Shaping a minibinder against Acaryochloris ADP-ribose pyrophosphatase

The target is ADP-ribose pyrophosphatase from Acaryochloris.

Target sequence: MSKQTIQETQQIPQEQWSTFFDQFTKTNSERILSLEVADKEMGDEPLIKQSPLASITYEPENKGNDVMIAIGHDALAYSHTVTEPNAVWVAKDDAGEVVALEIIDHSGNQTILRFS

Starting minibinder sequence: QKTLPLPQYQKDAIHNIQLSSDYISESAAKNGGSFTEEELEIILEHIELIERAAKVVKKSIKRQIKKLQ

Predicted starting complex, target first:
């Protein structure tokens, strides 16, 4: 039985991405997550099954326009970059906790983070 | 001749396969080929990551080949 029923989703405006990810990193570092990639022709494919979040950072257009996701621990680290992000969606449960993040680039590639 | 750009997630997956392979190789060289249970568990994590990343890259490449036909 899962407590991760989605109660609301919201899109984060681009002008807020840097602040949102900085605050999200501060409050959610070390939360265990899975990471999947998808596009409109490929289904969801897992890359990370259960690993702690290290950081999520957005660098704006004058610094490369990337969302950079660092996952892992000292013995195994994984870096995942979304170049030219177009949309960021947040899913929250009934307690207001973020349970999923979806980052979509301008080509339609999706990065999906699910937190446990 | 047609080409397709590599999506970034594919580049990241390929890069992380290399990093995990390097970790395993360096661990074997450092330990002289002897490992504790804890070290083997970490190596297993790297192998499992390589397997998942390779599956993603394989699916992506197969699709790219089909698009170029």
């Amino acid at each position: 039985m899962s407590k991760q029923t989605i109660q609301e989703t919201q899109q984060i405006p681009q002008e807020q991405w840097s602040t949102f990810f900085d605050q999200f990193t501060k409050t959610n570092s070390e939360r265990i997550l899975s990471l999947e990639v998808a596009d409109k022709e490929m289904g969801d494919e897992p890359l990370i099954k259960q690993s702690p979040l290290a950081s999520i950072t957005y660098e704006p257009e004058n610094k490369g326009n990337d969302v950079m996701i660092a996952i892992g621990h000292d013995a195994l680290a994984y870096s995942h970059t979304v170049t030219e992000p177009n949309a960021v969606w947040v899913a929250k449960d009934d307690a207001g906790e973020v349970v999923a993040l979806e980052i979509i680039d301008h080509s339609g590639n999706q990065t999906i983070l699910r937190f446990s | 001749q047609k080409t397709l750009p590599l999506p970034q997630y594919q580049k990241d997956a390929i890069h992380n396969i290399q990093l995990s392979s390097d970790y395993i190789s360096e661990s074997a060289a450092k330990n002289g080929g002897s490992f504790t249970e804890e070290e083997l568990e970490i190596i297993l994590e790297h192998i499992e990551l390589i397997e998942r990343a390779a599956k993603v890259v394989k699916k992506s490449i197969k699709r790219q080949i089909k698009k170029l036909q």

Nothing here has been measured: all structures and effects on binding are a model's predictions.

The first candidate, D12->T + Y23->H + H46->M, is predicted to bind far worse than the starting design, which remains the current lead. In that design, binder D12 and H46 hydrogen-bond to the target backbone at T81 and A75 respectively, while binder Y23 only grazes target A75. Losing those bonds could unseat both helices, but the candidate cannot be placed reliably on the target, so the cause is uncertain.

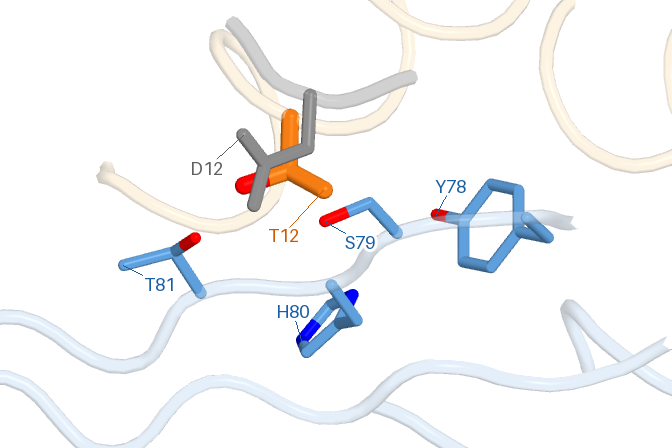
D12->T beside target Y78, S79, H80 and T81, with the old side chain gray, the new one orange and target residues blue. The close-ups each come from a single predicted structure, whose polar contacts are dashed; the text goes by what most predictions agree on, which may be fewer bonds.

H46->F + L49->N + R63->L is predicted to be beneficial, and all three mutations pass into the current lead. On the binder's second helix, F46 gives up histidine's backbone bond but lies against target L76, A77 and Y78. Binder N49 exchanges leucine's contact with target L76 for one with I48 and adds a hydrogen bond to target S51. These gains may outweigh the salt bridges to target D39 and E41 that disappear with R63, although the three effects cannot be separated.

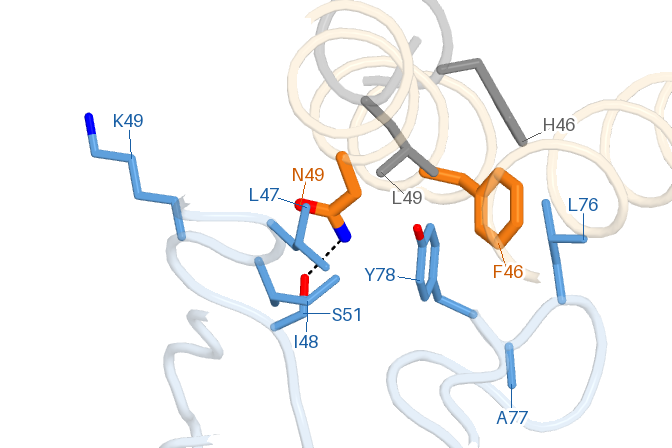
L49->N and H46->F with target I48, S51, L76, A77 and Y78.

Y23->K + E45->A + R52->A is expected to reduce affinity. Binder E45 hydrogen-bonds to target S51 and H73, and binder R52 bonds to the backbone of target L47 while lying along K49. Alanine is too short and nonpolar to do either job, a likely source of the loss. Binder K23 still reaches target L76, but no longer A75.

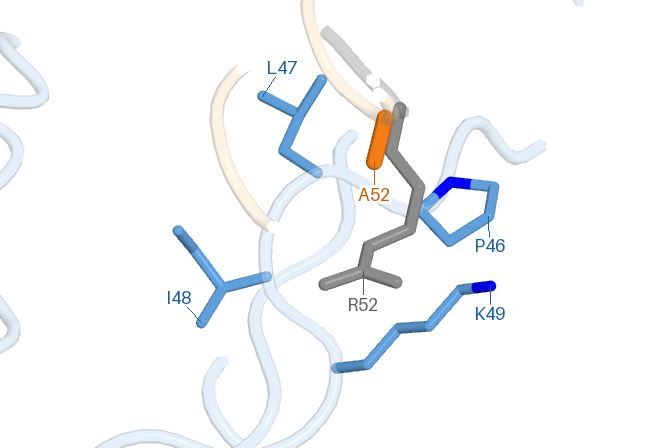
R52->A beside target P46, L47, I48 and K49.

L19->Q, in the first helix, gives a poorer predicted binder. The leucine only brushes target L76 and A77, and the glutamine brushes L76 alone. Such marginal contacts do not explain the result.

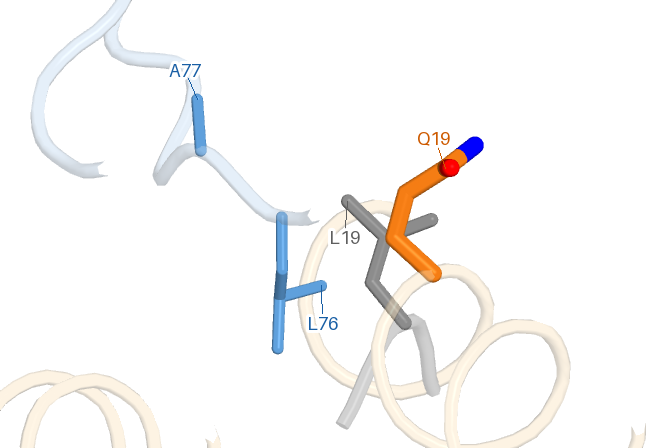
L19->Q near target L76 and A77.

A13->E + F46->L + L63->F is predicted to be severely damaging, and no dependable bound structure emerges. In the current lead, binder A13 sits at the edge of target Y78, which binder F46 also contacts, and binder L63 rests on target E41. Bringing a charge close to Y78 while removing a neighboring ring may disturb that patch.

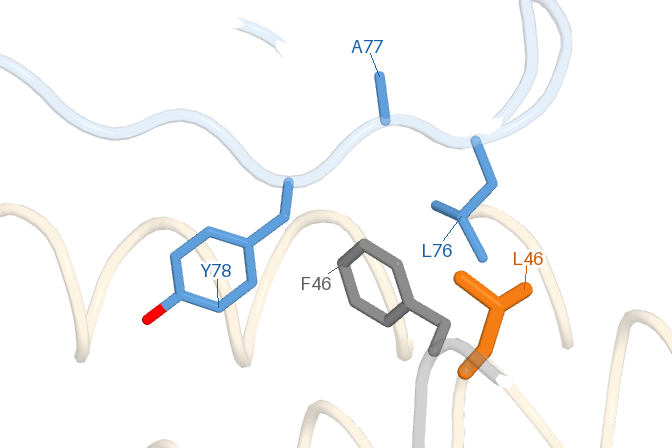
F46->L with target L76, A77 and Y78, the candidate superimposed on the current lead's pose.

D12->N + R52->L + K59->R is predicted to bind worse. Locally, the replacements look reasonable: N12 keeps the bond to the target T81 backbone, and R59 keeps the salt bridge to target E45. Binder L52 spreads across target P46 through K49, but its side chain cannot make arginine's backbone bond. Binder Y9 also loses its bond to target D39, so the new contacts apparently fail to repay the old ones.

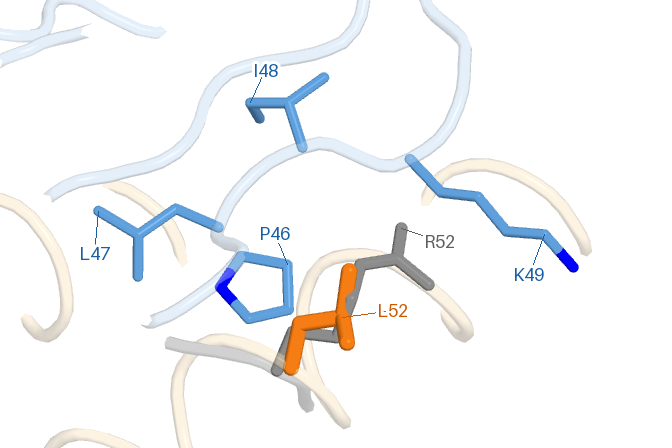
R52->L alongside target P46, L47, I48 and K49.

F46->H + I50->L + A53->S is predicted to be roughly neutral, and the current lead is kept. Histidine restores the bond to the target A75 backbone, and serine adds one to target Y78. Meanwhile, binder position 50 loses steady contact with that tyrosine, and binder N49 lets go of target I48 and S51. Gains and losses seem to cancel.

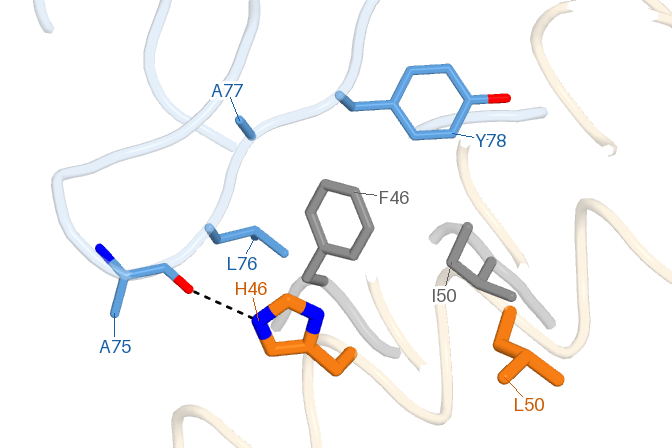
F46->H and I50->L with target A75, L76, A77 and Y78.

V56->Q is predicted to be deleterious. The valine, on the second helix, nestles among target M42, E45 and L47, whereas glutamine reaches only the last two. A polar amide is probably a poor match for a surface lined by methionine and leucine.

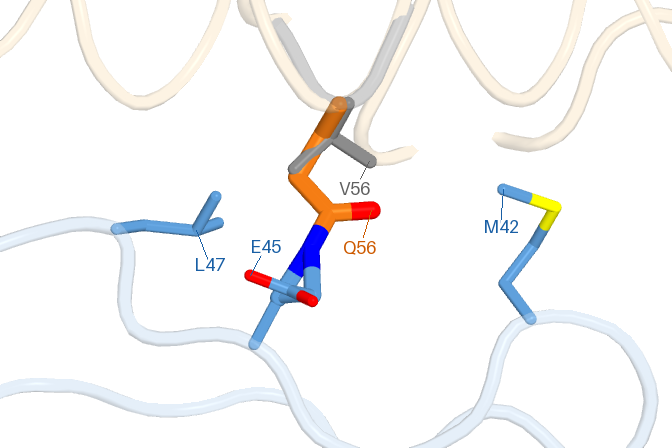
V56->Q among target M42, E45 and L47.

Q8->N + Y23->D + L63->F is a poorer predicted binder. The shorter N8 replaces packing against target T81 and T83 with a hydrogen bond to T83. Binder D23 hardly reaches target A75 and L76, nonpolar residues that should suit a ring better than a carboxylate. Binder F63 adds contact with target M42, apparently without making up the difference.

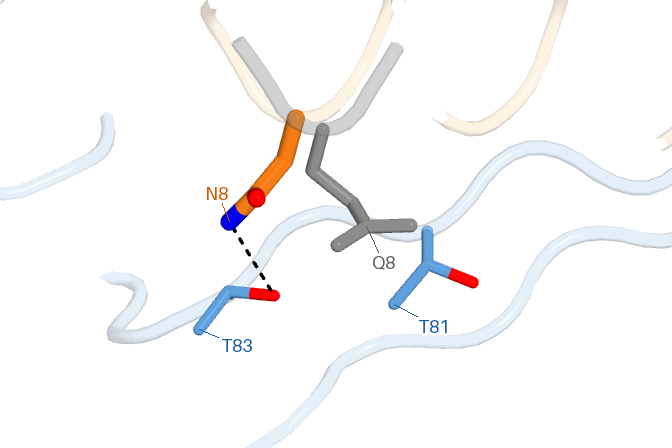
Q8->N beside target T81 and T83.

Q8->T + Y9->S + N49->V is expected to reduce affinity sharply, and its position on the target is unresolved. In the current lead, binder Y9 spans target V37, D39 and H80 and hydrogen-bonds to D39. Serine lacks that reach, and valine at binder position 49 has no side-chain group to bond to target S51. Either loss could matter, as could shortening binder Q8.

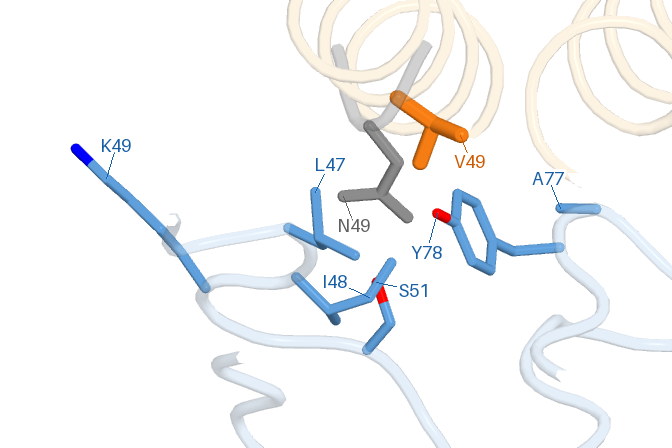
N49->V with target L47, I48, K49, S51, A77 and Y78.

Y23->H + E45->V + R52->F is predicted to bind far worse, again without a trustworthy model of the complex. Valine and phenylalanine remove the groups that bond to target S51, H73 and the L47 backbone. These three binder positions also fare poorly as lysine and two alanines, suggesting that nonpolar bulk does not replace the missing polar contacts.

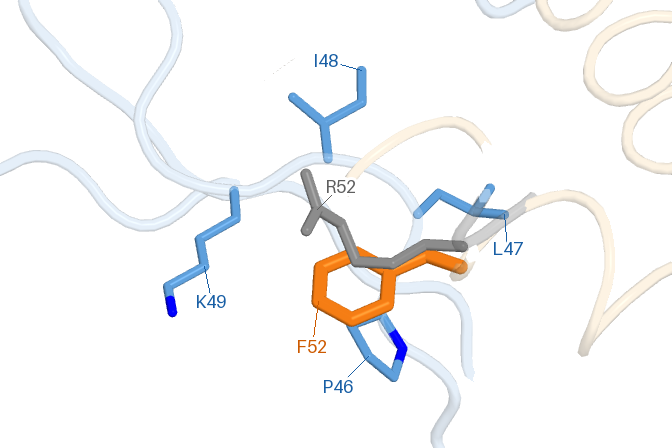
R52->F beside target P46, L47, I48 and K49.

Y9->K + A53->T + K67->N is predicted to be damaging. Binder K9 forms a salt bridge with target D39 but abandons the ring's packing against target V37 and H80. Binder T53 gains contact with target L47 and a bond to Y78, while N67 forfeits the salt bridge to target E41. The lost ring and distal charge plausibly cost more than the additions return.

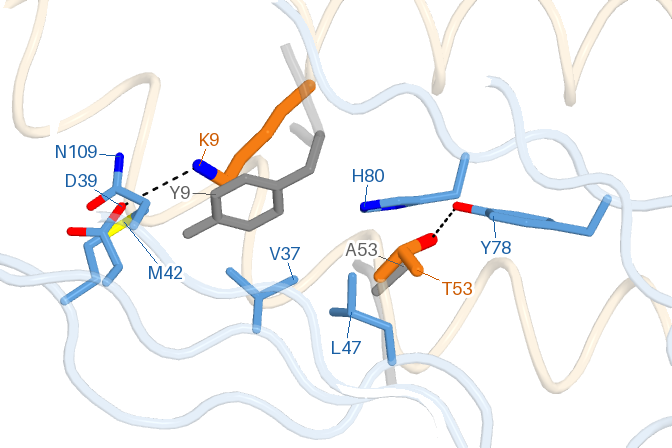
Y9->K and A53->T with target V37, D39, M42, L47, Y78 and H80.

N49->Y + V56->K + K67->Y is a much poorer predicted binder. Binder Y49 meets target L47 and Y78 but loses I48 and the bond to S51. Binder K56 brings charge into a largely nonpolar site and retains only target M42, and Y67 cannot keep the salt bridge to target E41. Binder R52 also ends up near the like charge of target K49, another possible penalty.

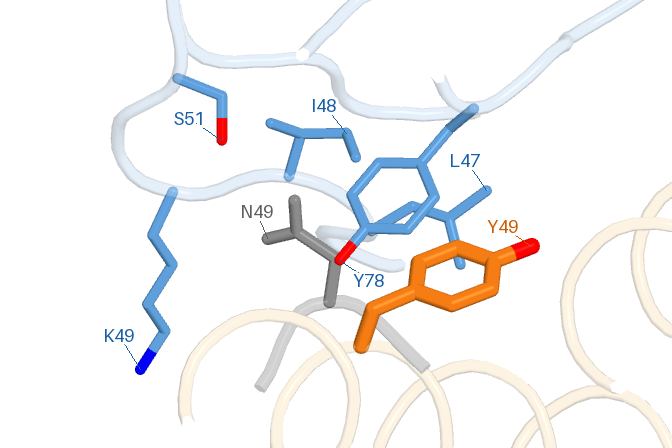
N49->Y among target L47, I48, K49, S51 and Y78.

P7->T + I50->L + V56->I is expected to enhance affinity greatly and becomes the current lead. Binder I56 keeps valine's partners, target M42, E45 and L47, and its extra carbon may fill the space more fully. Binder L50 still rests on target Y78, and T7, in a loop, has no lasting target contact. In the first helix, D12 gains packing against target T81, and N16 bonds to target Y78. No single mutation can be given the credit.

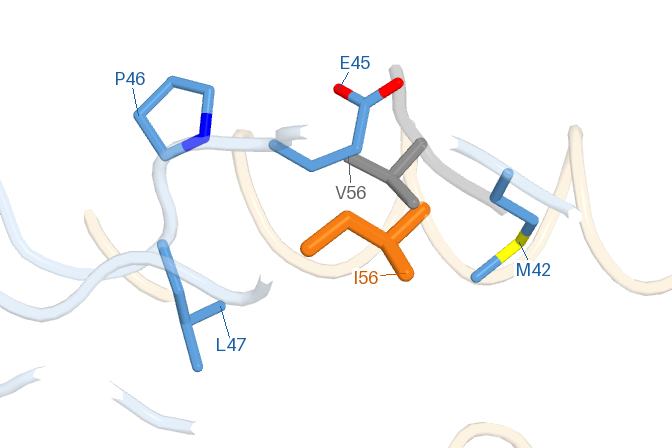
V56->I among target M42, E45, P46 and L47.

F46->T is predicted to be advantageous and joins the current lead. Threonine keeps contact with target L76 but gives up A77 and Y78. Elsewhere, binder Q8 and Y9 gain packing against target T83 and H80 respectively, and target Y78 bonds to the backbone of binder A13 instead of to N16. The compact side chain may let the first helix settle more favorably, since its own contacts do not explain the gain.

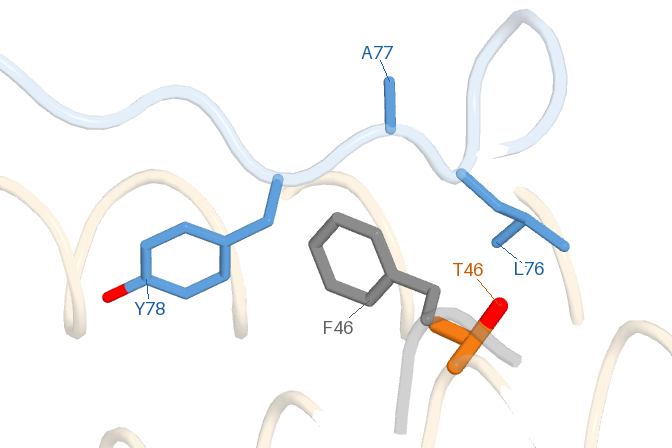
F46->T beside target L76, A77 and Y78.

I24->R is predicted to be strongly deleterious. The isoleucine, on the first helix, lies against target L76, while arginine finds no stable partner. The bonds from binder A13 to target Y78 and from binder N49 to target S51 also vanish. This hydrophobic contact therefore appears to help position both helices.

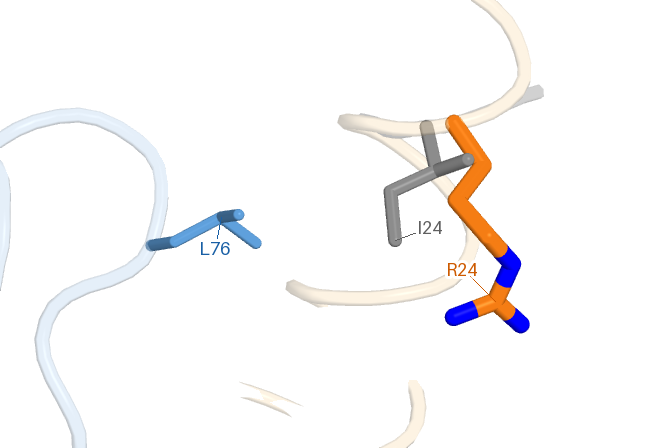
I24->R near target L76.

E45->M + T46->I + N49->F is predicted to bind far worse. Binder I46 still touches target L76, but M45 loses steady contact with the target, and F49 offers only packing against target L47, I48 and Y78. The hydrogen bonds from positions 45 and 49 to target S51 and H73 are gone, which suggests that this part of the surface needs polar partners.

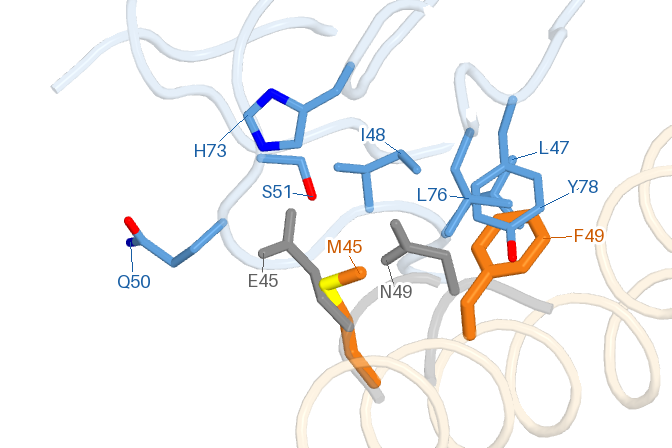
N49->F and E45->M with target L47, I48, S51, H73 and Y78.

N49->H is expected to reduce affinity markedly. Histidine preserves both the contact with target I48 and the bond to S51, and even adds packing against target Y78, so local contacts do not account for the drop. However, binder Q8, Y9 and A13 lose their respective interactions with target T83, H80 and Y78. The larger side chain may push the first helix out of place.

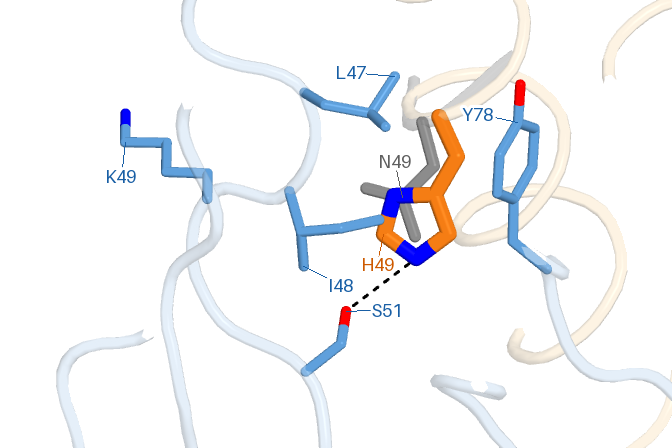
N49->H among target L47, I48, K49, S51 and Y78.

The best design overall is the lead produced by F46->T. It carries P7->T + H46->T + L49->N + I50->L + V56->I + R63->L relative to the start, is predicted to bind far better, and has a confidently modelled interface.

Final sequence: QKTLPLTQYQKDAIHNIQLSSDYISESAAKNGGSFTEEELEIILETIENLERAAKIVKKSIKLQIKKLQ

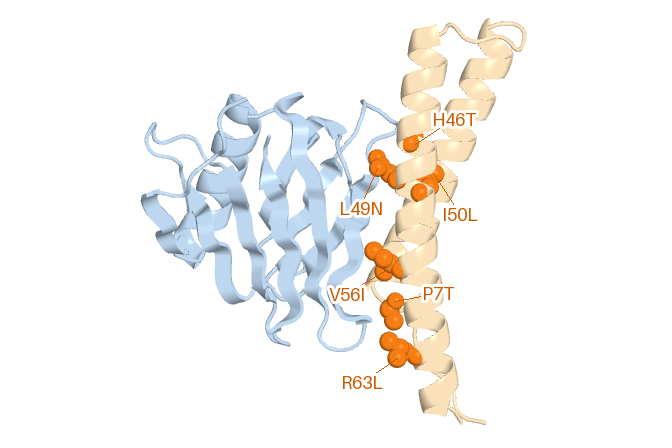
The whole final complex, with the target pale blue, the binder pale orange and side chains that differ from the start as orange spheres.

The predictions favor a first helix that follows the target strand from Y78 to T83. Binder Q8 packs against it, D12 and N16 hydrogen-bond to its backbone, and aromatic Y9 links target H80 with V37, D39 and M42. Target L76 is best met by binder Y23, hydrophobic I24 and a compact threonine at 46, while binder A13, L50 and A53 surround target Y78.

On the second helix, the predictions favor E45 and a small polar N49 facing target S51, R52 reaching the target L47 backbone, and a branched hydrophobic residue at 56 between target M42 and L47. Binder K59 and K67 complement target E45 and E41, though position 63 need not be charged. Single mutations argue most directly against glutamine at binder positions 19 and 56, arginine at 24 and histidine at 49. Combined mutations also caution against removing the rings at 9 and 23 or the hydrogen-bonding groups at 45 and 52. An extra local contact is not expected to help when it comes at the expense of the other helix's fit.